Student: The target is the crossover junction endodeoxyribonuclease RuvC from the Parcubacteria group.

Target sequence: MRILGIDPGIAIVGWGLVEVSGRTLRCIDYGTIKTSKESLKDERLKTIAFSLNLLLEKMKPDVIAVEQLFFAKNRKTAITVAEARGVILATSSGWGELTEITPLQVKQFIAFSGRANKLKVGQMVQKILKLKEMPRPDDAADALAIASCVAFYRNKIRL

Starting nanobody, numbered sequentially like the target: QVQLVESGGGLVQAGGSLRLSCAASGFTLSTGILWWYRQAPGKEREWVAAIDLSLGLGWYADSVKGRFTISRDNAKNTVYLQMNSLKPEDTAVYYCNVVLKRRGRKPLTYWGQGTQVTVSA

This is the structural model for those sequences.
């Protein structure tokens, strides 16, 4: 089972693909979709849609996991992230099983996995997926965490 | 029966134009993405252009941007690739591939057989 995690954003969209085989989890690939701050918002959103369709065609995930927005407060960029997230959901729809995961579920998964105190998300993901190097940038690490979290909460892996 | 059929390939001189067609039968080009790929002998298949079937938004590889235009005719259930200012480097077999999106499931994928485009110097 292949799970694609997506960390939404307008400038940088993190993505990470993991595979569950038996009770083991491994990283297949990860990266980012980047847009130019010099481009208009509609052009940036179109770039996200296109790049995501190309990625989905290449990666052929079974499950696409996107983190929910739970911050109902005063984040200056919350609206632009919500706009990008809307495009990501609409674009991902129909490529496989689209699922959402709460920031609380991701936070609890990270805390449970990173018991050694104050591990960054990248260090935790590196450990769980047995990566040679910590995944960069942080957006890709976050996306791998989202995908791994879905595998955990669906009882596909044990930590 | 379900078919996706390319047509409009042929031999053309450098600087010339061709219009490729990708016609669907047995299904409707509804929600999804239609891709044009090409493959030259001894090379890997590469995408060239794509169209979102719902919104009509088109995208192009850098190598063809400004020369190729993708469009759709809903009445004919057909997508076109207008290829202008052709170069010898555009010589390849051109394939259309449609990915029909389905809610909560993996998409349906269909490939055409391909059409040869040959651009002479």
């Amino acid at each position: 089972m292949r799970i694609l995690g997506i960390d939404p954003g307008i400038a940088i969209v993190g993505w990470g693909l993991v595979e569950v085989s038996g009770r083991t989890l491994r990283c297949i690939d990860y990266g980012t979709i980047k847009t130019s701050k010099e481009s208009l918002k509609d052009e940036r959103l179109k770039t996200i849609a296109f790049s995501l369709n190309l990625l989905l065609e290449k990666m052929k995930p079974d499950v696409i996991a996107v983190e929910q927005l739970f911050f109902a407060k005063n984040r200056k960029t919350a609206i632009t992230v919500a706009e990008a997230r809307g495009v990501i959901l609409a674009t991902s729809s129909g490529w496989g099983e689209l699922t959402e995961i709460t920031p609380l579920q991701v936070k609890q998964f990270i805390a449970f996995s990173g018991r050694a105190n104050k591990l960054k998300v990248g260090q935790m993901v590196q450990k769980i997926l047995k990566l040679k190097e910590m995944p960069r940038p942080d957006d890709a690490a976050d996306a791998l965490a989202i995908a791994s979290c879905v595998a955990f909460y669906r009882n596909k892996i044990r930590l | 029966q379900v078919q996706l059929v390319e047509s409009g390939g042929g031999l053309v001189q450098a600087g010339g134009s061709l219009r490729l067609s990708c016609a669907a039968s047995g299904f409707t080009l509804s929600t999804g993405i239609l891709w044009w790929y090409r493959q030259a002998p001894g090379k890997e298949r590469e995408w060239v252009a794509a169209i979102d079937l719902s919104l009509g938004l088109g995208w192009y590889a850098d190598s063809v941007k400004g020369r190729f235009t993708i469009s759709r005719d809903n009445a004919k259930n057909t997508v076109y690739l207008q290829m202008n200012s052709l170069k010898p480097e555009d010589t390849a077999v051109y394939y259309c591939n449609v990915v029909l999106k389905r809610r909560g499931r993996k998409p349906l994928t269909y490939w055409g057989q391909g059409t040869q485009v040959t651009v002479s110097a």

Tutor: Every structure here, and every effect on binding, comes from computation rather than experiment.

Student: What happens when the nanobody gets W35Y in CDR1 and R102P in CDR3?

Tutor: The variant ranks lower, with no reliable pose. W35 originally packs against the target's helical N53, L54 and E57, while R102 makes a backbone hydrogen bond to the target's loop residue G94. Proline lacks an amide hydrogen and restricts the backbone, which might disturb that pairing, but either change could be responsible.

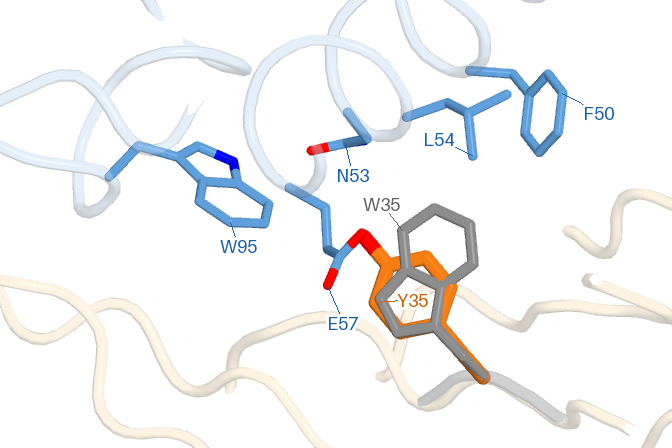
W35Y laid onto the earlier pose near target F50, N53, L54, E57 and W95, with the old side chain gray, the new one orange and target residues blue. The close-ups each come from a single predicted structure, whose polar contacts are dashed; the text counts only contacts that most of the models share.

Student: And W35Y with G58R in CDR2?

Tutor: Predicted binding is greatly improved, and this becomes the working design. Y35 packs on the target's F50, L54 and E57 and hydrogen-bonds to E57, as suits a ring tipped with a hydroxyl. R58 gains a backbone hydrogen bond to target K46, and neighboring W59 adds contacts with K46 and A49. The binder's K106 loses its salt bridge to target D62, and its W47 leaves L54. The two changes' contributions can't be separated.

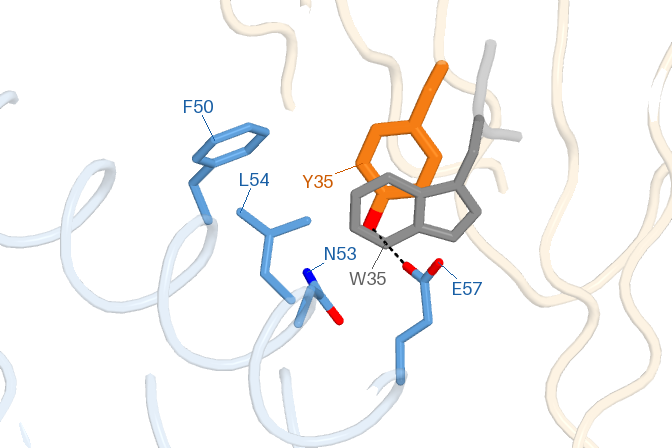
W35Y beside target F50, N53, L54 and E57.

Student: What about Y35L with L55I in CDR2?

Tutor: It is predicted to bind far more weakly, and its placement is uncertain. Leucine cannot supply Y35's hydrogen bond to target E57, a plausible cost. L55 only grazes target A90, though branching there could also matter.

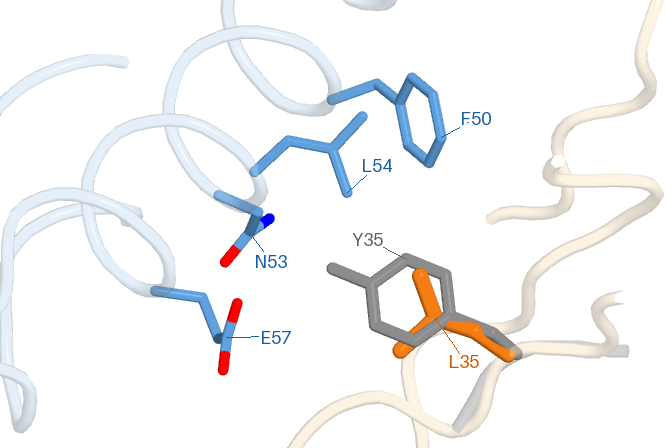
Y35L beside target F50, N53, L54 and E57.

Student: Suppose we take S30N and Y35W, both in CDR1?

Tutor: That underperforms in silico. Residue 30 has no steady target contact either way. Tryptophan keeps the packing on target F50 and L54 and the hydrogen bond to E57, but loses the packing on E57. The binder's W59 also stops packing on K46, and its R103 loses a backbone bond to G94. The larger ring may fit less well.

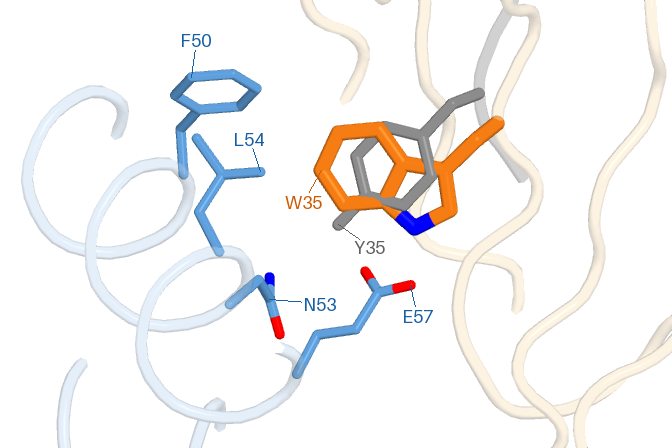
Y35W beside target F50, N53, L54 and E57.

Student: How does Y35W fare alongside I33D?

Tutor: It ranks far lower, without a dependable pose. I33, in CDR1, packs on target N53. Aspartate would put a charge into that contact, not far from the target's acidic E57, which may explain the steeper fall than with S30N.

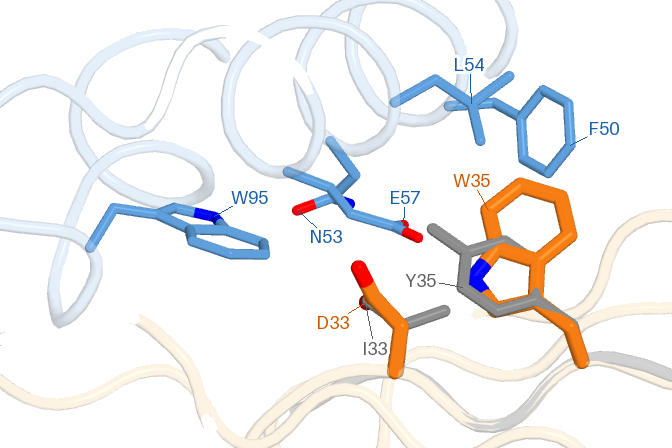
Y35W and I33D laid onto the earlier pose, with target F50, N53, L54, E57 and W95.

Student: What do L57Y in CDR2 and R102Y do?

Tutor: They are predicted to diminish binding sharply, and no clear pose emerges. L57 only brushes target A49, and R102 holds G94 through its backbone. Two aromatic rings may be hard to accommodate, but those contacts don't explain the loss.

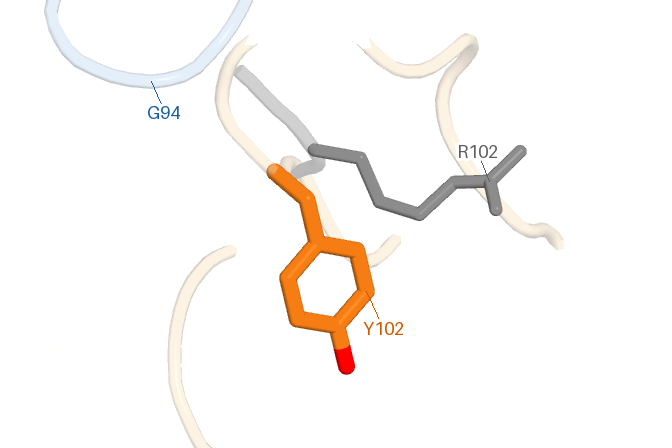
R102Y laid onto the earlier pose near target G94.

Student: And Y35E with W59I?

Tutor: Predicted binding is greatly reduced, with no trustworthy pose. Glutamate would face the target's like-charged E57. W59 covers target K46, A49 and F50 and hydrogen-bonds to the K46 backbone; isoleucine has neither its broad ring nor its side-chain donor. Either change could be costly.

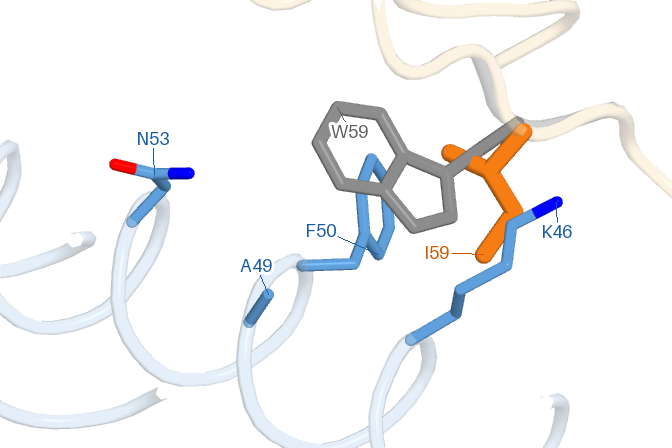
W59I laid onto the earlier pose, with target K46, A49, F50 and N53.

Student: What about V99K and K101H in CDR3?

Tutor: The pair ranks far lower and leaves the pose unresolved. V99 packs on target E57 and W95. K101 lies against G94 and W95 and hydrogen-bonds to the backbone of T91 and S93. Histidine probably lacks that reach, while lysine at 99 may crowd a spot that valine fits.

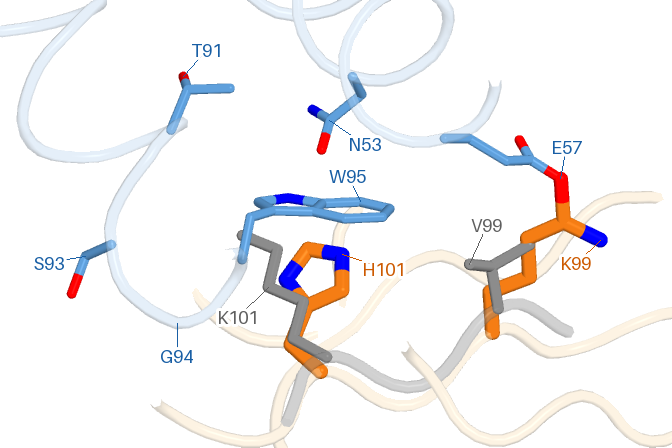
K101H and V99K with target N53, E57, T91, S93, G94 and W95.

Student: How about S30N with R102N?

Tutor: This variant is predicted to bind more tightly and becomes the working design. N30 still makes no steady contact. N102 gives up the backbone bond to target G94 and now just skims it, while the binder's L55 settles against target A90. That bond is evidently dispensable in the model, but the contacts don't clearly account for the gain.

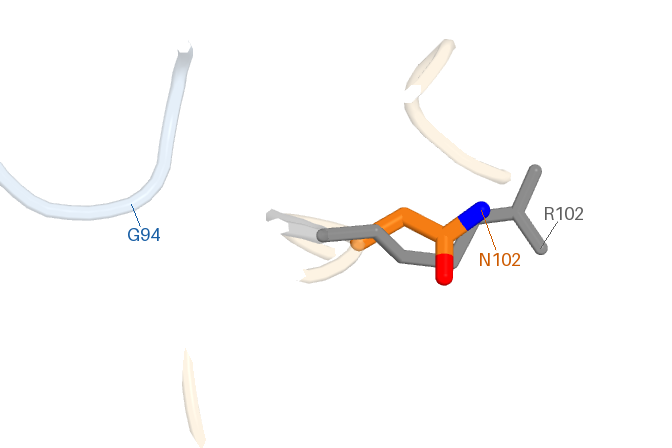
R102N near target G94.

Student: What if Y35L comes with L57I?

Tutor: It underperforms in silico. L35 only lightly touches target F50 and L54, and loses E57 altogether. I57 now packs on target K46, the binder's I33 and A50 reach F50, and its D52 hydrogen-bonds to N53. These additions apparently fail to make up for the tyrosine.

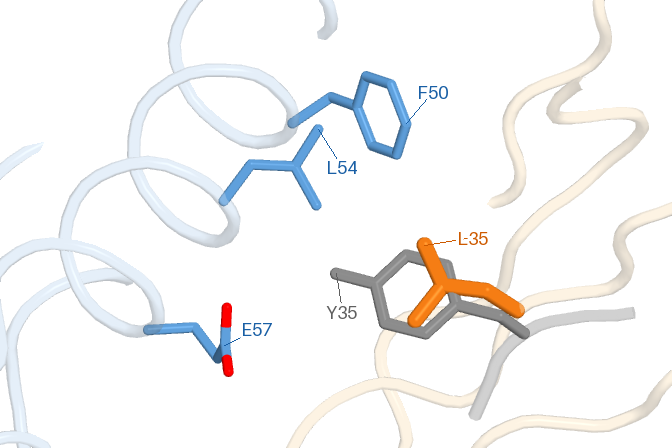
Y35L beside target F50, L54 and E57.

Student: And L55F with K101Y?

Tutor: Binding is predicted to be much weaker, and the pose is unreliable. Phenylalanine may be too bulky where L55 meets target A90. Tyrosine replaces the flexible, charged K101, probably sacrificing its bonds to the target's T91 and S93 backbone.

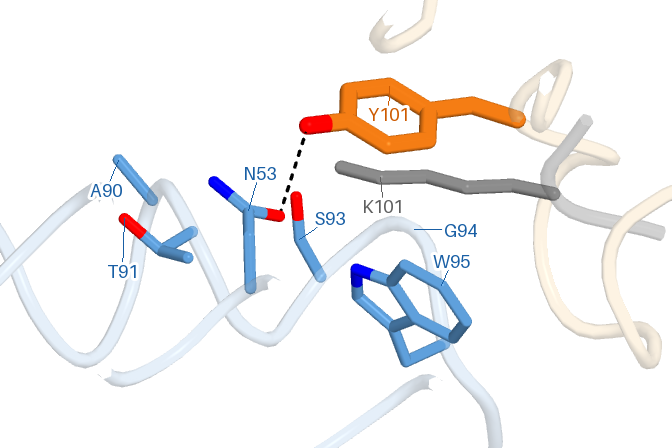
K101Y with target N53, A90, T91, S93, G94 and W95.

Student: What comes of I33V with S54G in CDR2?

Tutor: They are predicted to boost binding, and both enter the working design. V33 keeps the packing on target N53, and residue 54 has no steady contact before or after. The binder's D52 gains a hydrogen bond to N53, and K101 adds packing on target S93. Smaller side chains may let the loops settle closer, though neither change is tested alone.

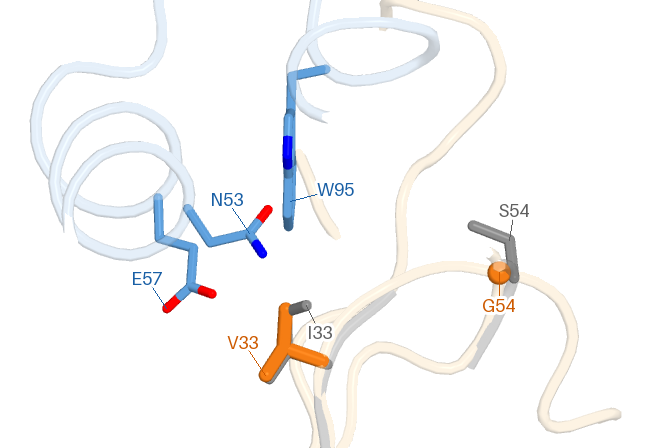
I33V and S54G with target N53, E57 and W95.

Student: What about K101V and G104R in CDR3?

Tutor: Predicted binding is sharply reduced. V101 still packs on target G94 and W95, but loses the packing on S93 and both backbone hydrogen bonds, suggesting that nonpolar contact alone is insufficient. R104 also loses the backbone bond G104 makes to G94, perhaps because it needs glycine's flexibility.

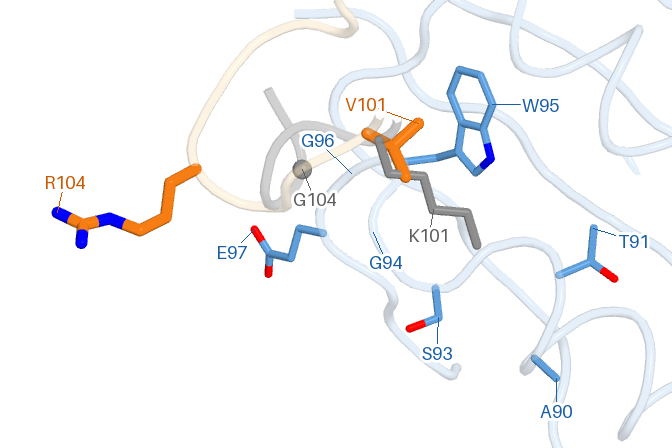
K101V and G104R with target A90, T91, S93, G94, W95, G96 and E97.

Student: And L100F with K101F?

Tutor: That ranks far lower, with no convincing pose. L100 has only a glancing contact with target W95, and phenylalanine at 101 cannot donate lysine's hydrogen bonds. Every replacement of K101 has fared badly, though always alongside another change.

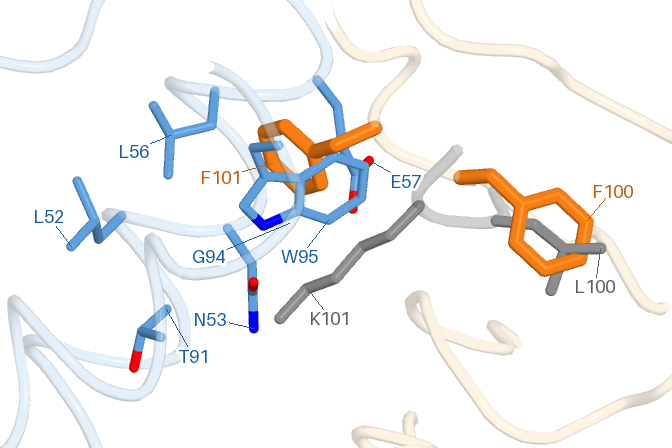
K101F and L100F laid onto the earlier pose, with target L52, N53, L56, E57, T91, G94 and W95.

Student: How do V33Q and, in CDR3, T109R fare?

Tutor: The variant underperforms badly in silico and has no settled pose. Glutamine is longer and more polar than valine and may fit poorly against target N53. T109 has no steady contact, so its role is unclear.

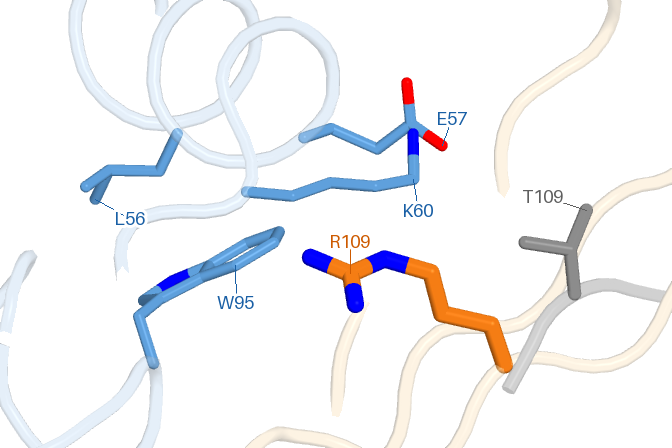
T109R with target L56, E57, K60 and W95.

Student: Which design comes out best overall?

Tutor: The one carrying S30N, I33V, W35Y, S54G, G58R and R102N. It ranks far higher than the start, and its interface is confidently predicted.

Its sequence: QVQLVESGGGLVQAGGSLRLSCAASGFTLNTGVLYWYRQAPGKEREWVAAIDLGLGLRWYADSVKGRFTISRDNAKNTVYLQMNSLKPEDTAVYYCNVVLKNRGRKPLTYWGQGTQVTVSA

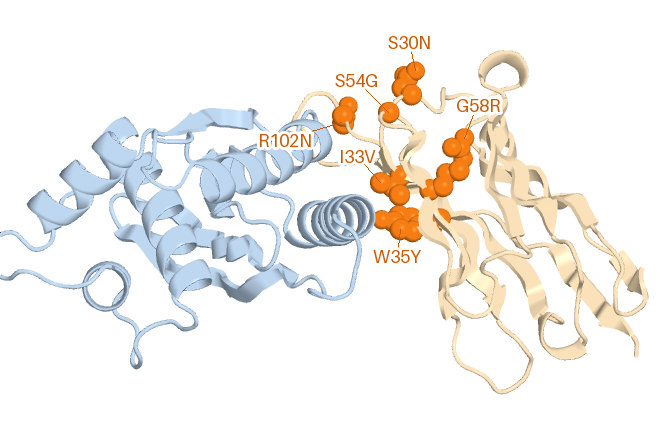
The final complex, with the target pale blue, the binder pale orange and side chains that differ from the start as orange spheres.

Student: So what does this target want from a binder?

Tutor: Along the target's helix, the predictions favor aromatic packing with hydrogen bonds: binder Y35 on L54 and E57, W59 on K46, A49 and F50, and framework W47 on F50. Target N53 suits a small hydrophobic residue at 33 and a hydrogen-bond partner at 52. R58 contributes a backbone bond to K46, and L55 covers A90.

At the target's loop, they favor a long, flexible donor at 101, lysine, reaching the backbone of T91 and S93. Compact V99 and P107 pack on W95, and G104 pairs with G94.

With the caution that changes always come in pairs, the predictions argue against acidic or longer polar residues at 33, leucine or glutamate at 35, removing the ring at 59, and rings or short hydrophobic side chains at 101.